Engineer: The target is a DUF4258 domain-containing protein from Thermomonosporaceae, possibly just one domain of it: MNPYRTVFTDEADLEVRGLPKRPSVALYDTLVEVSRDPWQRTHRDAVMGDEAFRFATFDHGDGVVHVWINEQDRIVIVQSITWIG

The starting design is a nanobody of 122 residues: EVQLVESGGGVVQPGRSLRLSCAASGFTDGIQISHWVRQAPGKGLEWIGNIFRSITTYYNPSLKSLVTISRDDSTNTLYLQMNSLRAEDTAIYYCARIDLSRGDDFEVFVSWGKGTLVTVSS

Modelled complex:
Amino acid sequence: MNPYRTVFTDEADLEVRGLPKRPSVALYDTLVEVSRDPWQRTHRDAVMGDEAFRFATFDHGDGVVHVWINEQDRIVIVQSITWIG
Amino acid sequence: EVQLVESGGGVVQPGRSLRLSCAASGFTDGIQISHWVRQAPGKGLEWIGNIFRSITTYYNPSLKSLVTISRDDSTNTLYLQMNSLRAEDTAIYYCARIDLSRGDDFEVFVSWGKGTLVTVSS
């Protein structure tokens, strides 16, 4: 099965540029896994109520990436990146 | 165990501003995703917005121009600033928080406050 395409919002792109190299590598590894099976590799945000708004952790739980899954176009839109390490 | 307590609600006149607070207690050392949600009388829950730690925010598009979410990490307090209040903003305002565990054994904890009532009335 072909991976979903991964795209970044302008805000997320700025946030990834602000990451040190090590957590950036961890983020991209996570996004590769998410692109292959986004519904299985992400978690629903129970508060928002929108099933397509998801998140995944990276760097051993020190980072979280929020994504929007566009199932129709098979796109994973990276919305935000938070890293506390 | 995380506990959330909202405050700052009350009766305000239309056109005024109001800031709500959500004080969190309990220890976590993982990532926190904090939300504001409201429920008007006789209606369902309406998501207002969120903040990841103290930096990245998302807002309900219909409310984006009227609200600002911020966080003070030193006091573990979440804020909701509301401007140009209207009668339709009358609601119980809740904070909610998702806590993500550190490490490879992933755990997610969801906590809700009891709410604070805002009444916008002339």
């Amino acid at each position: 099965m072909n991976p979903y395409r991964t795209v970044f919002t302008d805000e997320a792109d700025l946030e990834v540029r602000g990451l040190p190299k090590r957590p950036s590598v961890a983020l991209y590894d996570t996004l590769v896994e998410v692109s292959r099976d986004p519904w299985q590799r992400t978690h629903r945000d129970a508060v928002m109520g929108d099933e397509a708004f998801r998140f995944a952790t990276f760097d051993h739980g020190d980072g979280v990436v929020h994504v929007w899954i566009n199932e129709q176009d098979r796109i994973v839109i990276v919305q935000s990146i938070t890293w506390i390490g | 165990e995380v506990q959330l307590v909202e405050s700052g609600g009350g009766v305000v006149q239309p056109g005024r501003s109001l800031r709500l607070s959500c004080a969190a207690s309990g220890f976590t050392d993982g990532i926190q995703i904090s939300h504001w949600v409201r429920q008007a009388p006789g209606k369902g829950l309406e998501w207002i917005g969120n903040i990841f730690r103290s930096i990245t925010t998302y807002y309900n598009p219909s409310l984006k121009s009227l609200v600002t979410i911020s966080r003070d990490d030193s006091t573990n307090t979440l804020y909701l600033q509301m401007n140009s209040l209207r009668a339709e903003d009358t609601a119980i305002y809740y904070c909610a928080r998702i806590d993500l565990s550190r490490g490879d054994d992933f755990e997610v904890f969801v906590s809700w406050g009891k709410g604070t009532l805002v009444t916008v009335s002339s």

How does it sit on the target?

Analyst: All structures and binding outcomes here are computed, not measured. Numbering is sequential along each chain, without an antibody scheme.

The nanobody covers several target strands and their adjoining loops. Its Ile31, Ile33, Phe52, Leu100, Phe106 and Val108 lie across a surface that includes target Phe55, Val64, His66 and Thr82. At one loop, binder His35 hydrogen-bonds to target Asp45, while nonpolar side chains gather around target Val47 and Met48. At another, binder Arg102 forms a salt bridge with target Asp62, and binder Gly103 and Asp104 hydrogen-bond to target His60. This design is our first template, the running best on which each step is made and judged.

Engineer: What does Arg53Asn in CDR2 do?

Analyst: Predicted binding is essentially unchanged. Arginine rests against target Ile84, which the shorter asparagine hardly reaches, so that contact seems to matter little. The template keeps arginine.

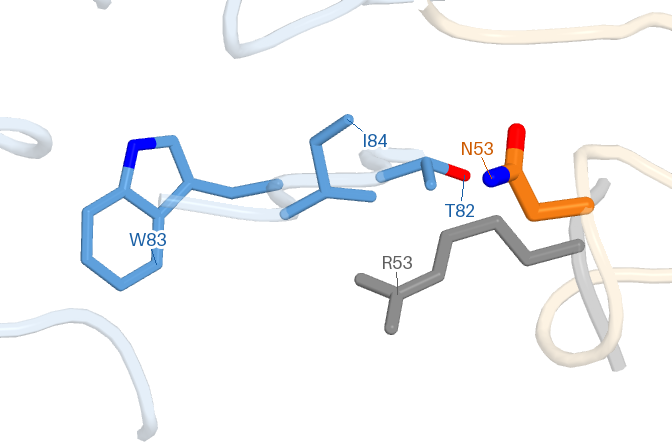
Arg53Asn near target Thr82, Trp83 and Ile84, with the old side chain gray, the new one orange and target residues blue. Only one of the repeated predictions is pictured each time, with dashes for its possible hydrogen bonds; the text goes by what most predictions agree on, which may be fewer bonds.

Engineer: And His35Pro in CDR1?

Analyst: It is predicted to diminish binding sharply. Histidine bonds to target Asp45 and lies against Val47, whereas the variant has no reliable pose. Proline cannot donate that hydrogen bond and may also distort the backbone.

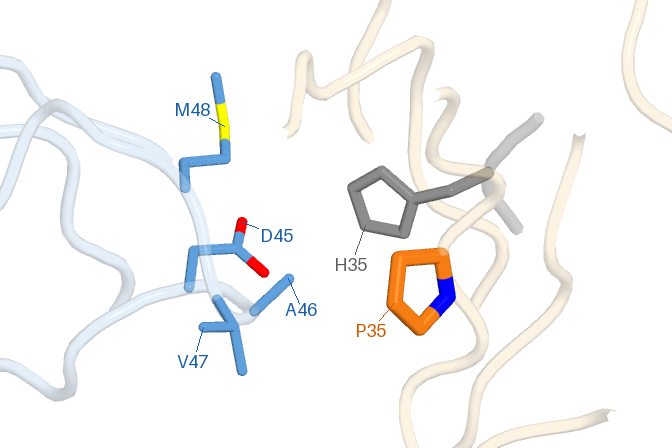
His35Pro beside target Asp45, Ala46, Val47 and Met48.

Engineer: What about Phe106Pro in CDR3?

Analyst: Predicted binding stays about level, so the template stands. Phenylalanine contacts target His43, Phe55 and Thr57, while proline only grazes His43 and Thr57. New contacts may compensate: binder Tyr58 hydrogen-bonds to target Glu15, and binder Val108 meets target His43.

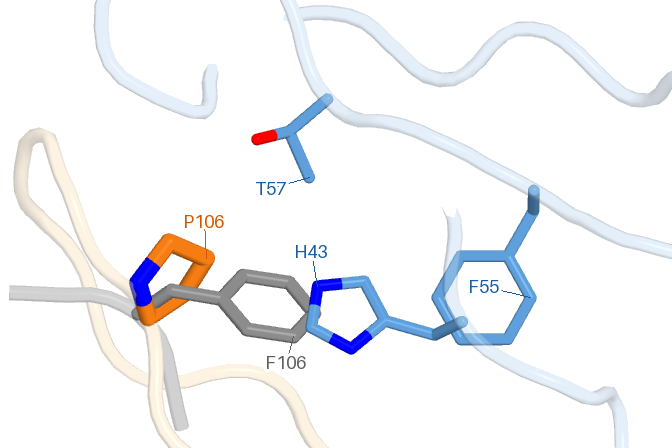
Phe106Pro with target His43, Phe55 and Thr57.

Engineer: How does Phe52Thr in CDR2 fare?

Analyst: Predicted binding is improved, and this becomes the template. Phenylalanine touches target His66 and Thr82; threonine keeps only Thr82. A compact side chain may fit against these strands more comfortably than a bulky ring.

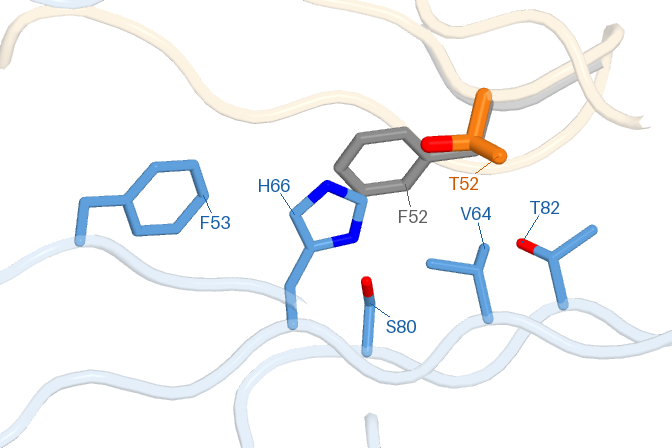
Phe52Thr facing target Val64, His66 and Thr82.

Engineer: What if Phe106Pro is made on this template?

Analyst: Here it gives a better predicted binder and is carried forward with Thr52. Proline retains only target Thr57 of the ring's partners, but binder Trp47, Thr57 and Tyr58 gain contacts with target Val47, His66 and Trp68, respectively. Proline may shape CDR3 so that the rest seats better, a benefit that apparently depends on binder position 52.

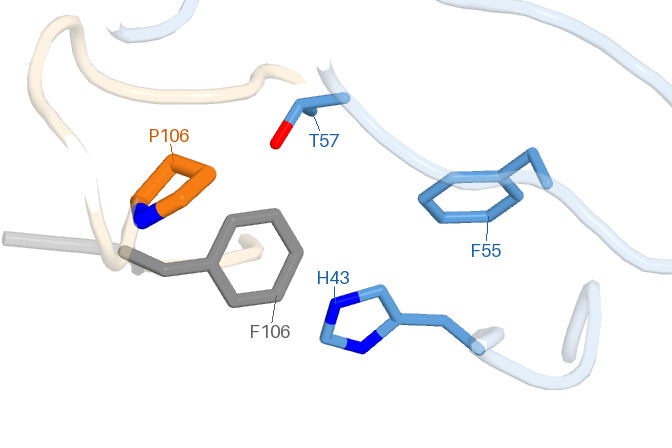
Phe106Pro shown against target His43, Phe55 and Thr57.

Engineer: What happens with Thr52Ser?

Analyst: Predicted binding is greatly reduced. Serine trades packing against target Thr82 for a hydrogen bond, and the contacts of binder Trp47 with target Val47 and binder Tyr58 with target Trp68 disappear. Threonine's methyl group seems worth more than the new bond.

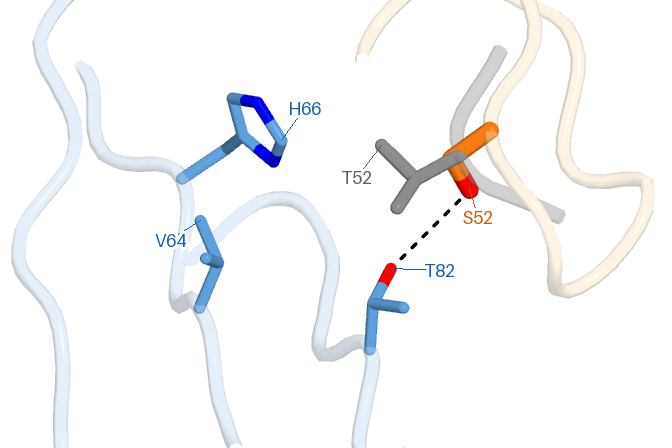
Thr52Ser near target Val64, His66 and Thr82.

Engineer: And Leu100Phe + Asp104Tyr, both in CDR3?

Analyst: The pair makes a far poorer predicted binder. Phenylalanine keeps leucine's partners, target Phe55 and Val64, but tyrosine loses aspartate's hydrogen bond to target His60. The pose shifts, and the losses include the bond from binder His35 to target Asp45. Added bulk could be responsible, though this step cannot separate the two mutations.

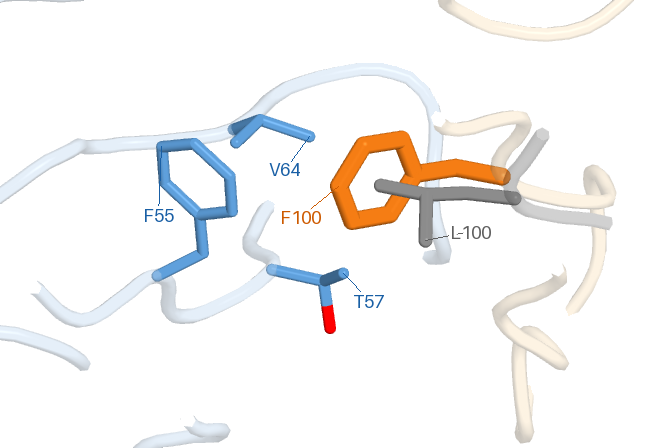
Leu100Phe with target Phe55, Thr57 and Val64.

Engineer: What does Ile55Leu in CDR2 do?

Analyst: It is predicted to diminish binding severely. Isoleucine only brushes target Glu15, Ile81 and Thr82, yet the leucine variant cannot be placed with confidence. Such light contacts do not explain so large a loss.

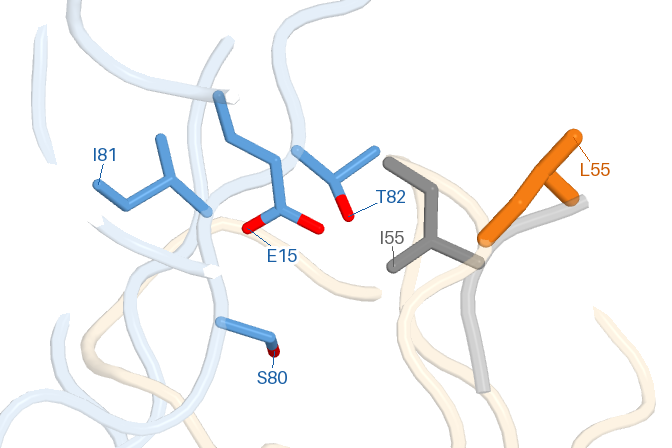
Ile55Leu laid onto the template's pose, near target Glu15, Ile81 and Thr82.

Engineer: How about Ile55Ser + Leu100Ile?

Analyst: Predicted binding is reduced. Serine has no lasting contact with the target, and Ile100 keeps target Phe55 but loses Val64. Binder Tyr58 gains a hydrogen bond to target Trp68, while other packing goes, including binder Ile33 against target Phe55. Thinner nonpolar coverage is a plausible cause, and either mutation could contribute.

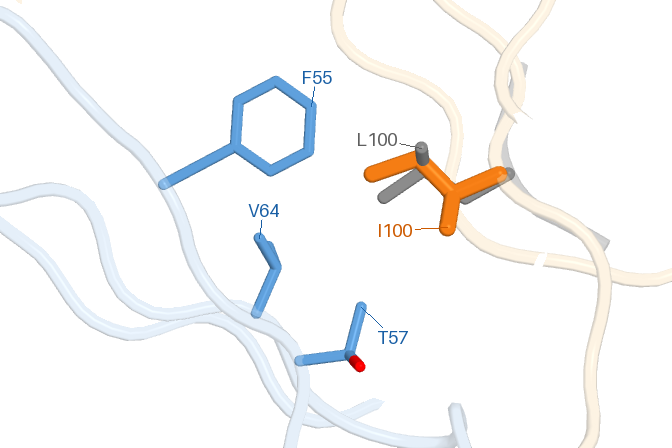
Leu100Ile beside target Phe55, Thr57 and Val64.

Engineer: What comes of Ile33Asn + Arg102His, in CDR1 and CDR3?

Analyst: This is a much poorer predicted binder, with no dependable pose. In the template, Ile33 lies against target Phe55 and His66, and Arg102 pairs with target Asp62. Asparagine brings a polar group to an aromatic patch, while histidine is shorter than arginine and mostly uncharged. Either could account for the loss.

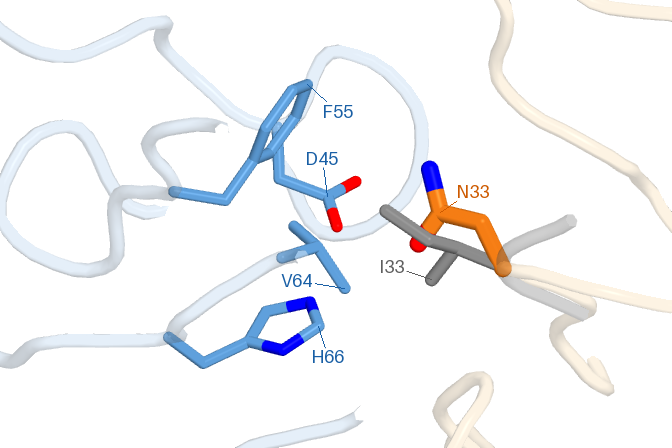
Ile33Asn laid onto the template's pose, with target Asp45, Phe55, Val64 and His66.

Engineer: And Asn50Ser in CDR2?

Analyst: That mutation is predicted to diminish binding. Asparagine lightly touches target Asp45, Phe53 and His66, and serine reaches none consistently. Binder His35 gains packing with target Asp45, but binder Trp47, Arg53 and Thr57 lose contacts. Asparagine may help position the residues around it.

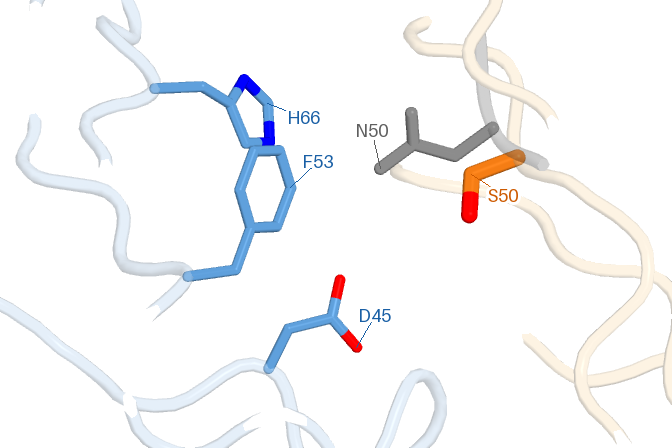
Asn50Ser near target Asp45, Phe53 and His66.

Engineer: What does Thr52Glu give?

Analyst: A far poorer predicted binder. Glutamate replaces threonine's packing with hydrogen bonds to target His66 and Thr82, but the nanobody shifts, and its Ile33, Thr57 and Tyr58 lose contacts. Accommodating a long, charged side chain here seems to cost more than those bonds return.

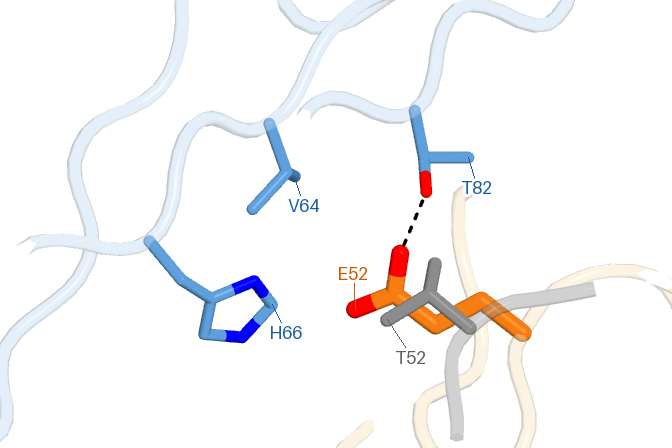
Thr52Glu facing target Val64, His66 and Thr82.

Engineer: How does Asp104Ser fare?

Analyst: Predicted binding is reduced steeply. Aspartate lies against target His60 and hydrogen-bonds to it, while the serine variant has no trustworthy pose. This single mutation suggests that the carboxylate's reach or charge matters at that loop.

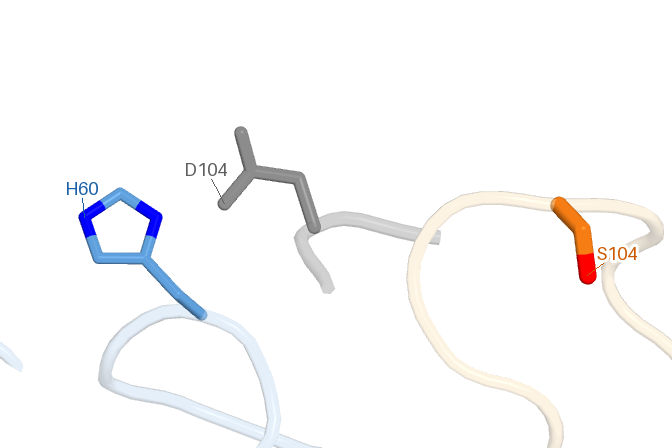
Asp104Ser laid onto the template's pose, beside target His60.

Engineer: And Thr52Val?

Analyst: It is predicted to boost binding, so the template now carries Val52 and Pro106. Valine keeps the contact with target Thr82, which also gains packing from binder Ile55 and a hydrogen bond from binder Thr56, although binder Trp47, Arg53 and Thr57 lose contacts. Valine resembles threonine with a methyl in place of the hydroxyl. Taken with phenylalanine, serine and glutamate, this suggests the site prefers a small, beta-branched side chain, ideally nonpolar.

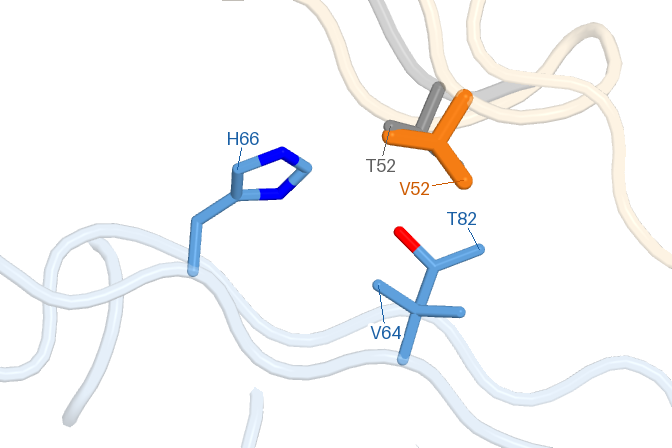
Thr52Val with target Val64, His66 and Thr82.

Engineer: What about Tyr58Ile in CDR2?

Analyst: Predicted binding is about the same, and tyrosine stays. It contacts target Phe53, Trp68 and Gln79, with a hydrogen bond to Gln79. Isoleucine gives up that bond and Trp68 but adds target His66 and Ser80, apparently an even trade.

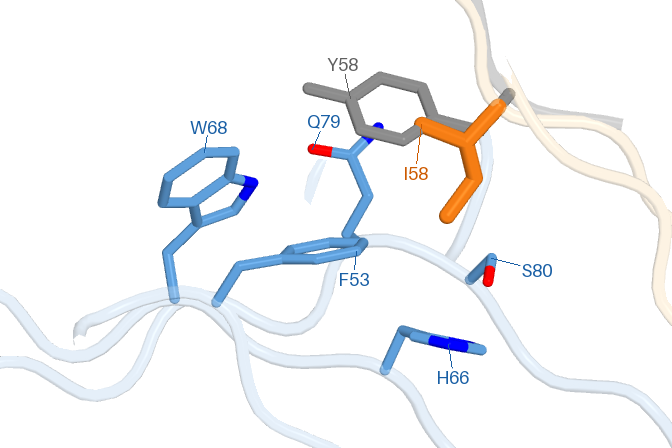
Tyr58Ile among target Phe53, His66, Trp68, Gln79 and Ser80.

Engineer: What is the effect of Asn50Asp?

Analyst: Predicted binding is reduced. The neutral amide that skims target Asp45 becomes a negative charge close to it. The two side chains are nearly the same shape, so repulsion is the likely reason.

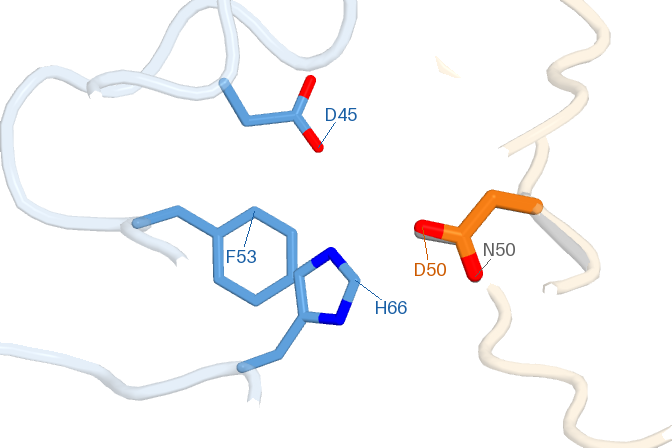
Asn50Asp beside target Asp45, Phe53 and His66.

Engineer: And Tyr58Met?

Analyst: It leaves predicted binding effectively unchanged, and the template stands. Methionine keeps target Phe53 and exchanges Trp68 and Gln79 for His66 and Ser80. As with isoleucine, a sizeable hydrophobic side chain seems sufficient without tyrosine's hydrogen bond.

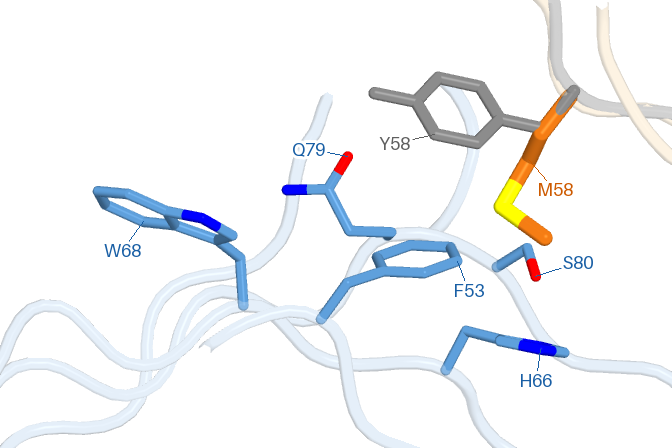
Tyr58Met with target Phe53, His66, Trp68, Gln79 and Ser80.

Engineer: How does Asp104Tyr + Val108Ala in CDR3 do?

Analyst: The pair is predicted to diminish binding greatly. Tyrosine loses the hydrogen bond to target His60, and alanine scarcely reaches target Phe55, where valine meets both His43 and Phe55. Binder Gly103 also loses a backbone bond to target Gly61, and binder Tyr58 loses some packing. Every variant replacing Asp104 fares badly, but alanine's share here is unknown.

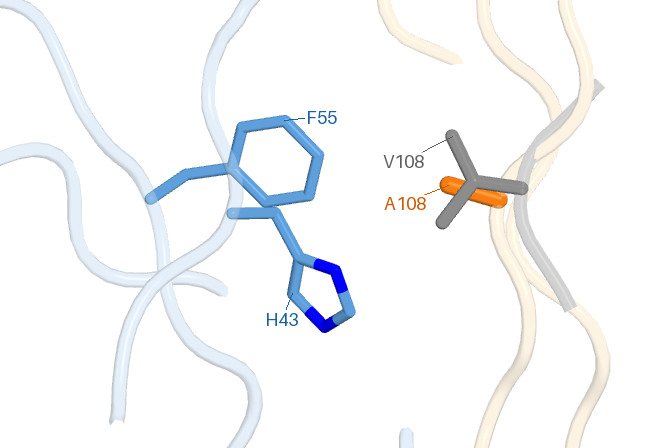
Val108Ala near target His43 and Phe55.

Engineer: What about Arg53Asn + Val108Ile?

Analyst: Predicted binding is improved, and both mutations enter the template. Asparagine loosens the contact with target Ile84, isoleucine keeps valine's partners, target His43 and Phe55, and binder Ile31 loses touch with target Asp62. Isoleucine may fill its space more fully. Arg53Asn alone makes little difference on the starting design, but that is a different background, so neither mutation can take sole credit.

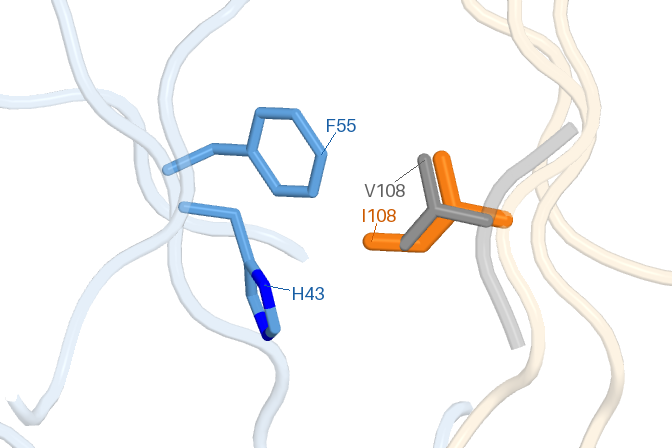
Val108Ile against target His43 and Phe55.

Engineer: Which design is best overall?

Analyst: The one carrying Phe52Val + Arg53Asn + Phe106Pro + Val108Ile. It is a far better predicted binder than the start, with a confidently modelled interface: EVQLVESGGGVVQPGRSLRLSCAASGFTDGIQISHWVRQAPGKGLEWIGNIVNSITTYYNPSLKSLVTISRDDSTNTLYLQMNSLRAEDTAIYYCARIDLSRGDDPEIFVSWGKGTLVTVSS

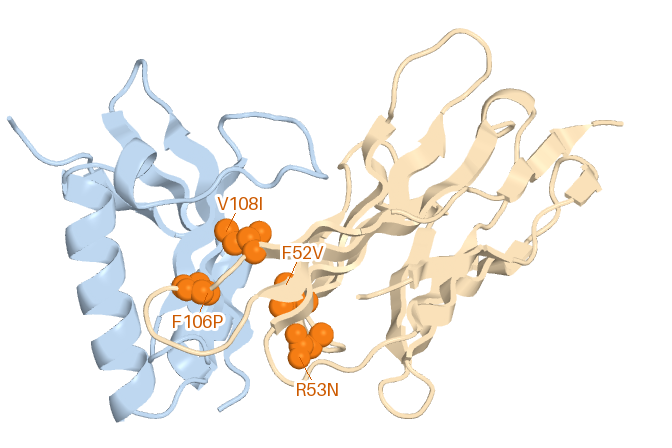
The whole final complex, with the target pale blue, the binder pale orange and side chains that differ from the start as orange spheres.

Engineer: So what does this target want from a binder?

Analyst: Over the target's strands, the predictions favor well-fitted nonpolar side chains. That means a small, branched valine at binder position 52 against target Val64 and Thr82, with binder Ile55 nearby, and binder Ile33, Ile98, Leu100 and Ile108 around target Phe55. Binder position 58 accepts tyrosine, isoleucine or methionine against target Phe53, and proline is favored at binder position 106 once the ring at 52 is gone.

At the target's loops, they favor keeping specific polar partners: binder His35 for target Asp45 and binder Asp104 for target His60. The salt bridge from binder Arg102 to target Asp62 also persists, though no step isolates its value.

In the binder, the predictions argue against proline at 35, serine or a negative charge at 50, leucine at 55 and replacing Asp104. At position 52, they disfavor bulk, charge and giving up snug packing for extra hydrogen bonds.